# Antibody Fv variants against a mitochondrial import inner membrane translocase subunit

The target was a mitochondrial import inner membrane translocase subunit from Mesangiospermae.

Target sequence: MATRDVDDSPELRRLLEQEKEQLMAKQMVSKLTSVCWDKCITSTPGSKLSPGETACLSNCSRRFLDMSTILTKRFKMQ

Starting Fv, with each chain numbered sequentially: VH: QVQLVQSGAEVKKPGSSVKVSCKASGGTFSFSIYHWVRQAPGQGLEWIGRIIPALGLINYNQKFKGRATITADKSTSTAYMELSSLRSEDTAVYYCARASIPNPNLFQYWGQGTLVTVSS VL: QIQLTQSPSSLSASVGDRVTITCSASSSVAVIGWYQQKPGKAPKAWIYYDDKLESGVPSRFSGSGSGTDYTLTISSLQPEDFATYYCQQSYFSIVTFGGGTKVEIK

Backbone model:
Amino acid sequence: MATRDVDDSPELRRLLEQEKEQLMAKQMVSKLTSVCWDKCITSTPGSKLSPGETACLSNCSRRFLDMSTILTKRFKMQ
Amino acid sequence: QVQLVQSGAEVKKPGSSVKVSCKASGGTFSFSIYHWVRQAPGQGLEWIGRIIPALGLINYNQKFKGRATITADKSTSTAYMELSSLRSEDTAVYYCARASIPNPNLFQYWGQGTLVTVSS
Amino acid sequence: QIQLTQSPSSLSASVGDRVTITCSASSSVAVIGWYQQKPGKAPKAWIYYDDKLESGVPSRFSGSGSGTDYTLTISSLQPEDFATYYCQQSYFSIVTFGGGTKVEIK
């Protein structure tokens, strides 16, 4: 792809921004899963999560996303 | 490029259920947030709940907890909202909306809406 | 849950007028967004993170506020701005919309 098309192509610019956003989403999911798994899963995992483990993961994930929103506003990471 | 296409209008009787679909194209289905919002005729916007398919995480407005069921099918890139025990006040246009995980409160993309009419 | 009260609920204005719409929260919120909706259409994201304009939104729109009190201002009303505007908050993963402000042609 020629470099001239990247700077002047609104369609390509839109695609690149979408790819950046998807990468950020995957990184956030990975971090959230790591943090909430360590907090909520305390025994050898079975084939299904208990109702208690499911509730813990849901609550942990919610708080993580809320904190991420507050930090994004405070540091203007957008 | 990002599009949300919802299922067609429905007429339902009180006490029944409705399931509205929202097929997403463009972008990554699993790593996005799908919100459901309704609007009764002449009224404002009311948030029902959301799902994050990559995490299987679902949150509901307390008003709808117990009646609304939000799901997602990753293989078809489709989000669903089912509302049970329908009443006449559930008559509304039901919207799905998509947000990114980094900007979870920005409903940047909206479906065309699905009119659900509940009448005897 | 946090209640959002928009004021006024409707207003009539002429092209060129300065219009201010308020959104008051029952308690402090983290972030306010604004959505524009025209009759028969889905809402459009308009302002996010209190004061940032979505792509394609004219610079005559601005957002401001903090804590519980937020405003959307249109510096010089244009014909395409006649619509209903909703404020939105999403604190603790609970989303609330204001009741809306309908901006009509005088």

All structures and binding outcomes here were predicted by computer, not measured.

## Step 1

The replacements were heavy p.Leu55Trp and p.Pro102Ile. The leucine had rested on target Val29 and Leu32, and the proline on target Glu21, Met24, Ala25 and Met28. On the binder, this pair sent predicted binding far below that of the working design, then the starting Fv. No reliable complex emerged, possibly because one or both larger side chains crowded the target helix.

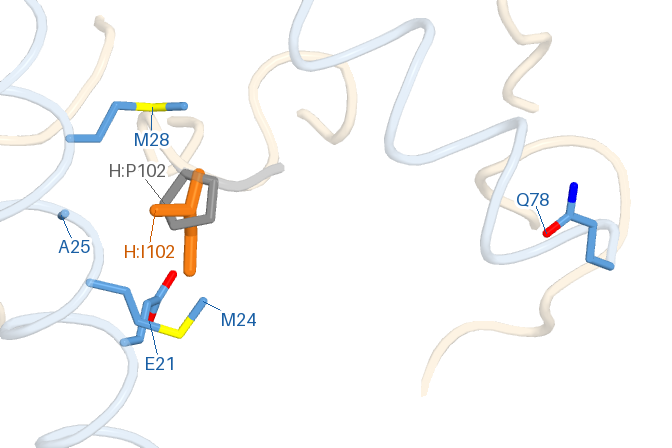
Heavy p.Pro102Ile, with the old side chain gray, the new one orange, and target Glu21, Met24, Ala25 and Met28 blue. Here and below, any dashes link polar atoms that lie close in one sampled model; the text counts only contacts that most of the models share.

## Step 2

Heavy p.Pro104Leu came with light p.Ser93Trp. The proline had grazed target Thr69; the serine had touched target Arg62 and hydrogen-bonded through its backbone to Asp66. Modelled with the target, the variant was seemingly a far weaker binder than the working design. Its placement was uncertain, and tryptophan may have been too bulky here.

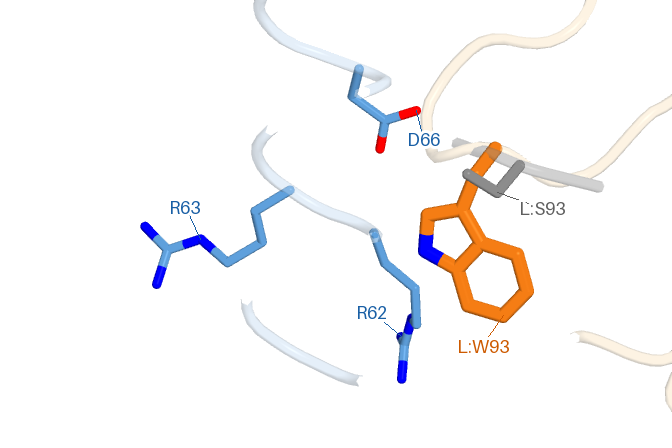
Light p.Ser93Trp beside target Arg62, Arg63 and Asp66.

## Step 3

Heavy p.Ser32Asn and p.Ile58Ser replaced a serine with no stable target contact and an isoleucine that skimmed target Ser58. With both in place, predicted binding was stronger, and this became the working design.

Heavy Asn32 hydrogen-bonded to target Gln22, plausibly because its amide reached farther than serine's hydroxyl, while heavy Ser58 stayed peripheral. Heavy Asn103 also gained a hydrogen bond to target Glu21. Neither replacement was tested alone.

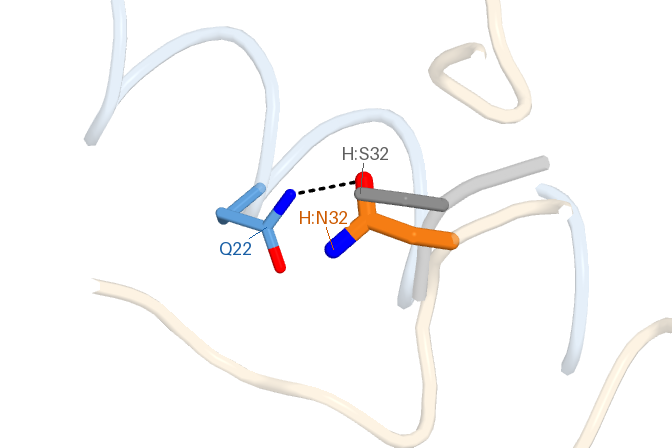
Heavy p.Ser32Asn beside target Gln22.

## Step 4

Heavy p.Asn32His and p.Ser100Arg changed the hydrogen-bond partners of target Gln22 and Glu21, respectively. The pair took predicted binding sharply down from the working design. The Fv could not be placed with confidence. Arginine complements glutamate in charge, but either new side chain may have fitted poorly.

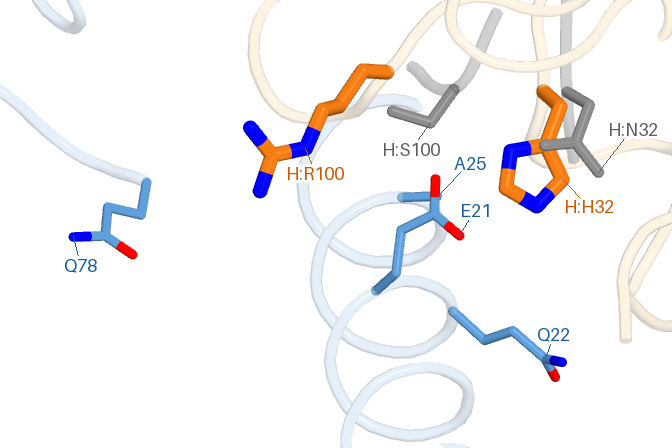
Heavy p.Asn32His and p.Ser100Arg near target Glu21, Gln22 and Ala25.

## Step 5

Heavy p.Phe31Trp altered a ring lying on target Ala25, Lys26 and Val29, and heavy p.Asn103Thr a residue hydrogen-bonded to target Glu21. The modelled variant appeared to be a weaker binder than the working design. Tryptophan missed target Ala25, threonine lost the Glu21 bond, and heavy Asn32 let go of target Gln22. Any of these losses could have contributed.

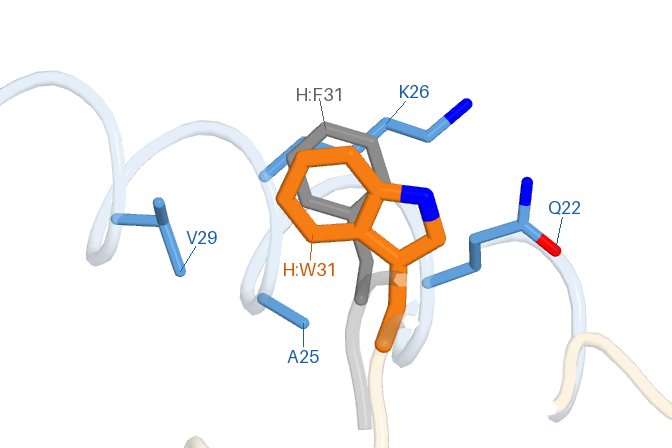
Heavy p.Phe31Trp with target Gln22, Ala25, Lys26 and Val29.

## Step 6

Heavy p.Phe31Tyr changed the same ring, while light p.Ser93Glu replaced a serine resting on target Arg62. With these in place, computed binding was weaker than for the working design. Tyrosine preserved the ring's contacts. Glutamate still touched target Arg62 but sat close to Asp66, so charge repulsion may have outweighed its backbone hydrogen bond there.

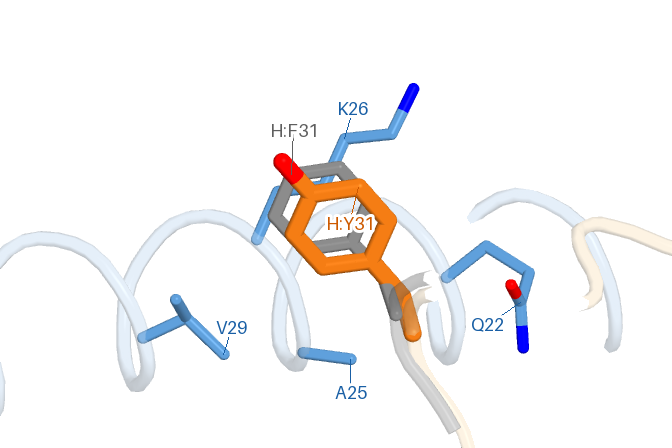
Heavy p.Phe31Tyr with target Gln22, Ala25, Lys26 and Val29.

## Step 7

Light p.Tyr91Leu and p.Phe92Val replaced a tyrosine lying against target Ile70 and a phenylalanine whose backbone bonded to target Asp66. They left predicted binding about level with the working design and were not kept. The Ile70 contact disappeared, but valine retained the backbone hydrogen bond, which needs no ring. A new bond from heavy Asn59 to target Ser58 may have compensated.

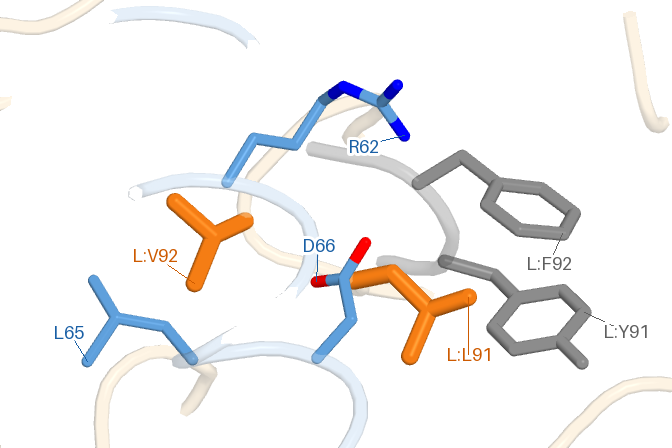
Light p.Tyr91Leu and p.Phe92Val near target Arg62, Leu65 and Asp66, with the old binder overlaid on the new pose.

## Step 8

Heavy p.Pro102Leu was paired with light p.Ser93Gly. The proline had contacted target Glu21, Met24, Ala25 and Met28, and the serine target Arg62. Modelled in complex, this variant was seemingly a stronger binder and became the working design.

Leucine kept the nonpolar partners, target Met24, Ala25 and Met28, while glycine only brushed Asp66. Heavy Ile101 and Pro104 gained packing against target Leu65, and light Ala30 against target Ile70. This broader hydrophobic fit probably outweighed the hydrogen bonds lost from heavy Asn32 and Ser100.

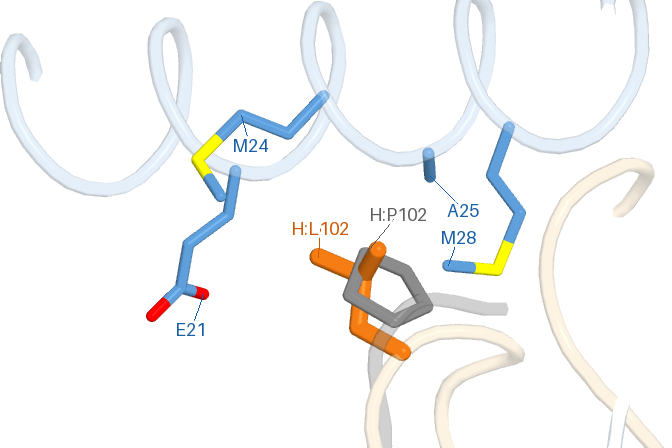
Heavy p.Pro102Leu with target Glu21, Met24, Ala25 and Met28.

## Step 9

Light p.Tyr49Ala and p.Ile94Glu replaced a tyrosine lying on target Thr72 and Lys73 and an isoleucine grazing target Arg62. With both present, predicted binding was much weaker than for the working design. Alanine reached only target Thr72, and glutamate formed no salt bridge with Arg62. Lost bulk or an unpaired charge may have been costly, despite new heavy-chain contacts with target Leu65.

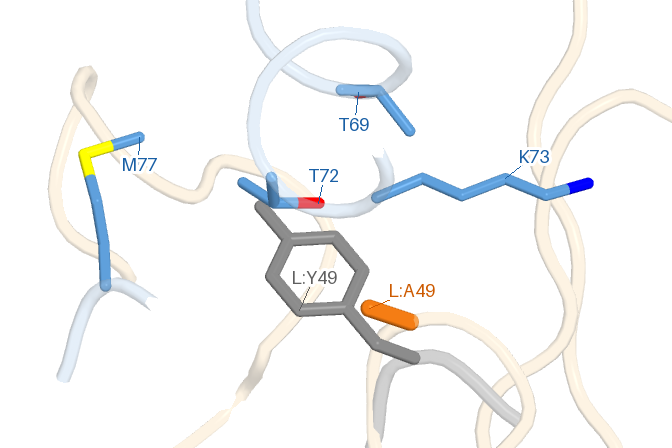
Light p.Tyr49Ala near target Thr72 and Lys73.

## Step 10

Light p.Asp50Leu replaced the salt-bridge partner of target Lys73. Light p.Phe92Trp enlarged a ring that by then lay against target Asn59, Arg62 and Arg63. Together they put predicted binding far below the working design's. Leucine found no lasting contact, while tryptophan kept the backbone hydrogen bonds but lost target Asn59. The missing salt bridge was a likely cause, though it was not isolated.

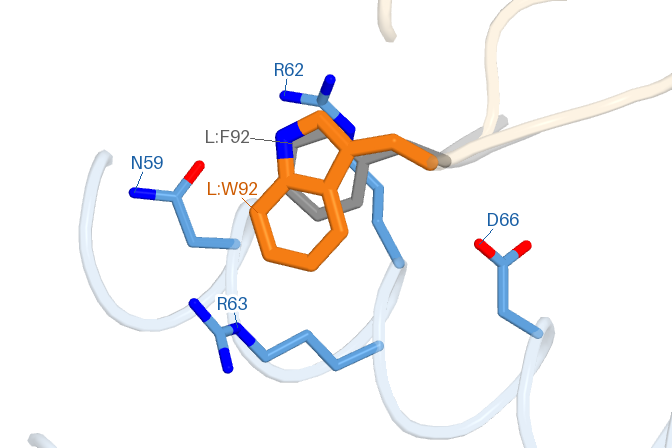
Light p.Phe92Trp with target Asn59, Arg62, Arg63 and Asp66.

## Step 11

Heavy p.Phe31Tyr changed the ring on target Lys26 and Val29, and light p.Phe92Gln the ring on target Asn59, Arg62 and Arg63. The modelled variant seemed to bind about as well as the working design and was not adopted. Tyrosine added target Ala25; glutamine retained only the backbone bond to target Asp66. Tyrosine's apparent tolerance here pointed toward the glutamate as the trouble in step 6.

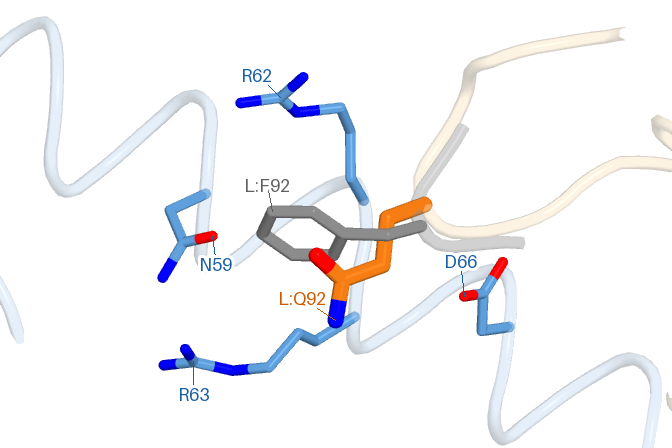
Light p.Phe92Gln with target Asn59, Arg62, Arg63 and Asp66.

## Step 12

Light p.Tyr48Arg changed a framework residue lacking steady contacts, and light p.Phe92Asn again replaced the ring on target Asn59, Arg62 and Arg63. With these in place, predicted binding was about the same, and the working design stood. Arginine merely brushed target Gln78. Asparagine kept both backbone bonds and added a side-chain hydrogen bond to target Arg62, again suggesting that the ring was dispensable.

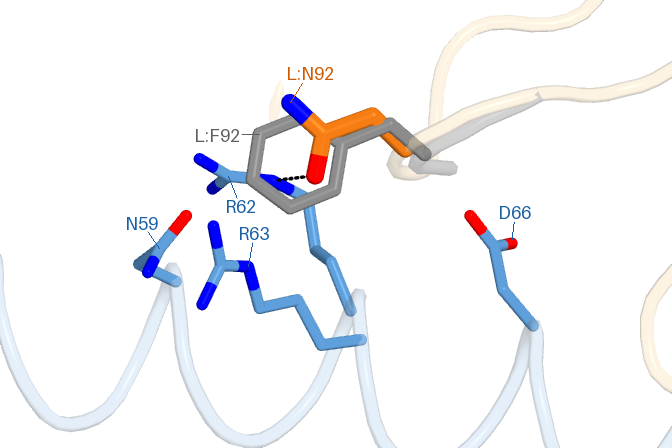
Light p.Phe92Asn with target Asn59, Arg62, Arg63 and Asp66.

## Step 13

Heavy p.Arg50Phe and p.Leu102Phe replaced an arginine skimming target Arg62 and Leu65 and the leucine on target Met24, Ala25 and Met28. On the binder, they brought predicted binding steeply down from the working design. No dependable pose was found. A rigid ring may not have fitted where leucine did, although either replacement could have been responsible.

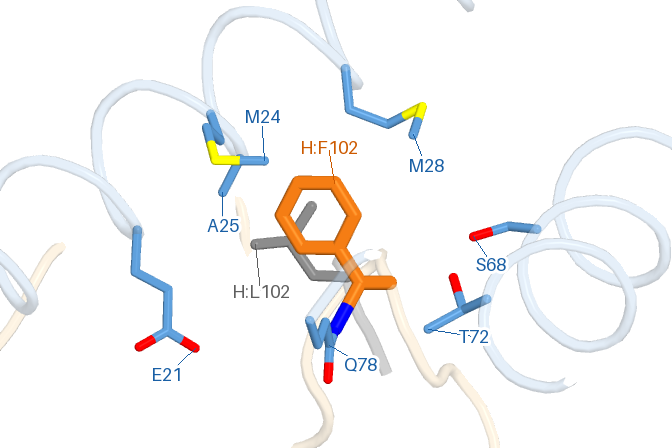
Heavy p.Leu102Phe near target Met24, Ala25 and Met28.

## Step 14

Heavy p.Asn59Pro came with light p.Tyr49His. The asparagine had leaned on target Arg62, and the tyrosine on target Thr72 and Lys73. In the modelled complex, the variant looked a far weaker binder than the working design. Histidine kept both partners, while proline hardly reached target Arg62. The modest contact changes did not explain so large a drop; proline may have strained the backbone.

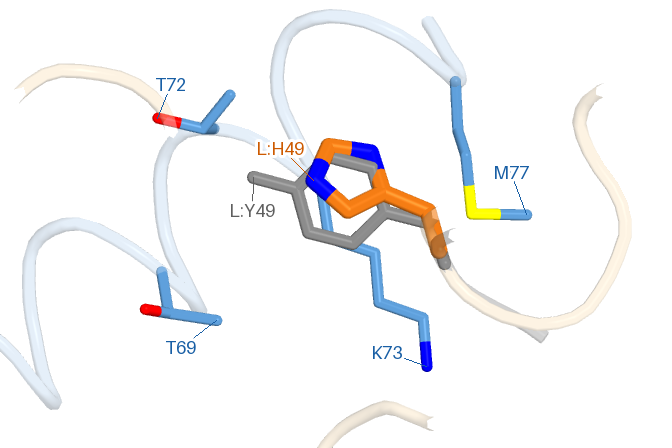
Light p.Tyr49His near target Thr72 and Lys73.

## Step 15

The replacements were light p.Ala30Leu and p.Tyr49Arg. The alanine had touched target Ile70 and bonded through its backbone to Lys73; the tyrosine had covered target Thr72 and Lys73. With both in place, predicted binding was stronger, and the variant became the working design.

Leucine kept alanine's contacts and extended to target Asp66, while arginine lay on Thr72 alone. Elsewhere, contacts shifted: heavy Leu55 gained target Thr33, and heavy Phe31 exchanged target Val29 for Gln22. Leucine's larger surface may have helped, but its share could not be separated from arginine's.

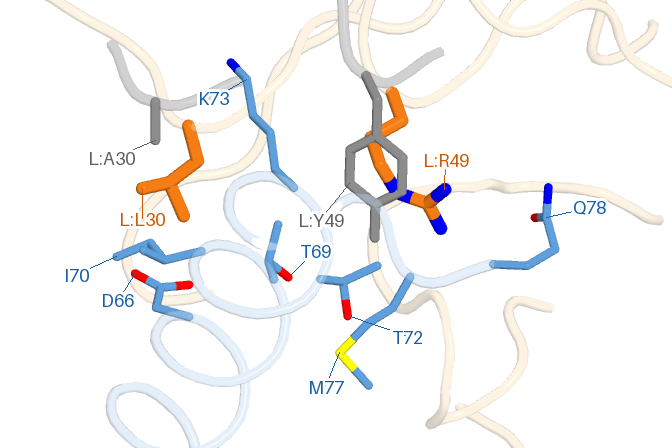
Light p.Ala30Leu and p.Tyr49Arg with target Asp66, Ile70, Thr72 and Lys73.

## Step 16

Heavy p.Leu55Lys replaced the leucine on target Leu32 and Thr33, and light p.Arg49Trp the arginine on target Thr72. The pair drove predicted binding far below that of the working design. No trustworthy arrangement emerged. Charge against a largely nonpolar patch was one plausible cause, and tryptophan's bulk another.

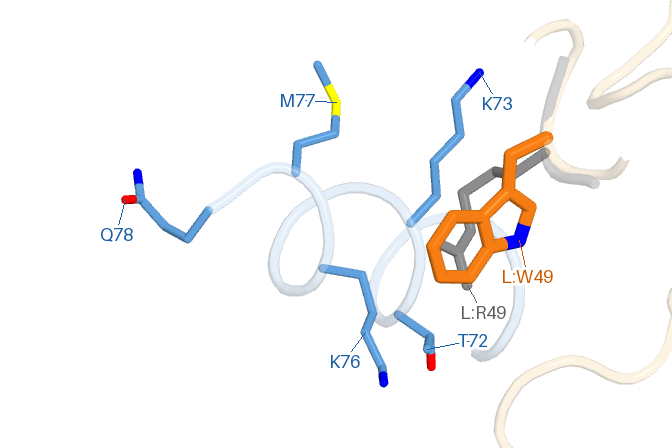
Light p.Arg49Trp near target Thr72, Lys73 and Met77.

## Step 17

Heavy p.Arg50Lys accompanied light p.Val31Ile. The arginine had lightly touched target Arg62 and Leu65, and the valine had rested on target Thr69. Modelled with the target, the variant seemed a weaker binder than the working design. Isoleucine kept its partner, lysine made no steady contact, and heavy Pro104 lost target Leu65. Even these conservative replacements may have shifted the loops.

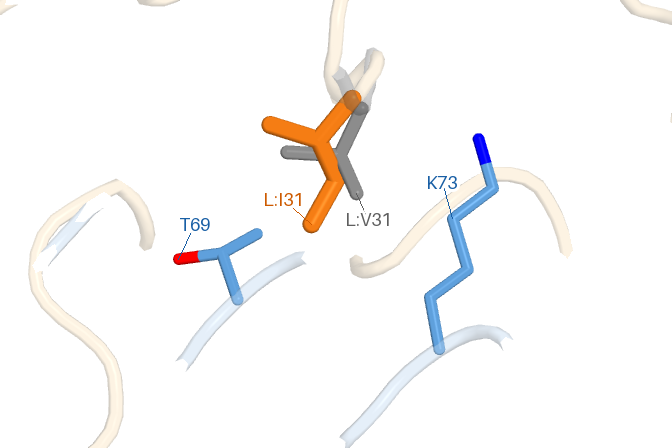
Light p.Val31Ile beside target Thr69 and Lys73.

## Step 18

Heavy p.Ile52Leu changed a residue grazing target Ser61 and Leu65, and heavy p.Ala54Leu one grazing target Val29. With both present, predicted binding roughly matched that of the working design, which was retained. Heavy Leu54 settled onto target Val29, but heavy Leu55 lost target Leu32 and Thr33, so the gains and losses may have cancelled.

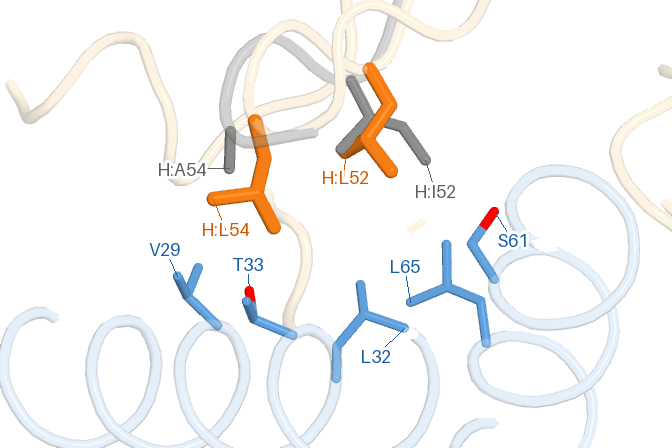
Heavy p.Ile52Leu and p.Ala54Leu with target Val29, Leu32, Ser61 and Leu65.

## The resulting design

The best design was that of step 15, predicted to bind far more strongly than the start and modelled with a confident interface. It carried heavy p.Ser32Asn, p.Ile58Ser and p.Pro102Leu, and light p.Ala30Leu, p.Tyr49Arg and p.Ser93Gly.

Final sequence: VH: QVQLVQSGAEVKKPGSSVKVSCKASGGTFSFNIYHWVRQAPGQGLEWIGRIIPALGLSNYNQKFKGRATITADKSTSTAYMELSSLRSEDTAVYYCARASILNPNLFQYWGQGTLVTVSS VL: QIQLTQSPSSLSASVGDRVTITCSASSSVLVIGWYQQKPGKAPKAWIYRDDKLESGVPSRFSGSGSGTDYTLTISSLQPEDFATYYCQQSYFGIVTFGGGTKVEIK

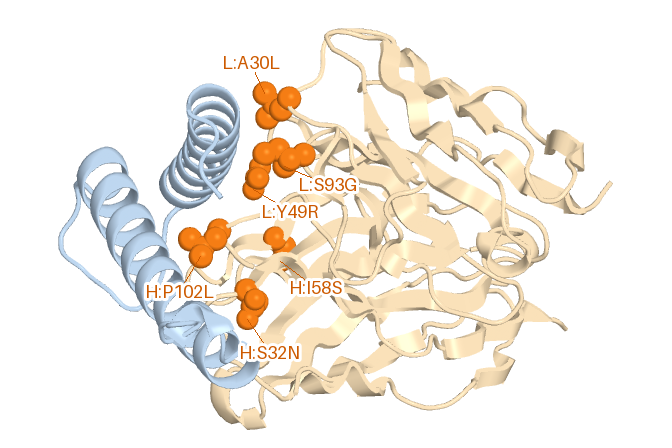
The whole final complex, with the target pale blue, the binder pale orange and side chains differing from the start as orange spheres.

## What the predictions favored

Because replacements came in pairs, preferences at single positions remained inferences. On the heavy chain, the predictions favored medium-sized hydrophobic side chains against the target's helices: Leu102 on target Met24, Ala25 and Met28, Ile101 and Pro104 on target Leu65, and Leu55 on target Leu32 and Thr33. Phenylalanine, or apparently tyrosine, suited heavy position 31. Heavy Thr28 and Asn105 supplied hydrogen bonds to target Gln22 and Thr69.

On the light chain, they favored an acidic Asp50 opposite target Lys73, Leu30 over target Ile70, a long arginine or tyrosine at 49 against target Thr72, and a small residue at 93. Light position 92 accepted several side chains, all keeping the backbone bond to target Asp66.

The predictions argued against tryptophan or lysine at heavy 55, isoleucine or phenylalanine at heavy 102, proline at heavy 59, replacing heavy Arg50, putting bulk or negative charge at light 93, and giving up the salt bridge to target Lys73.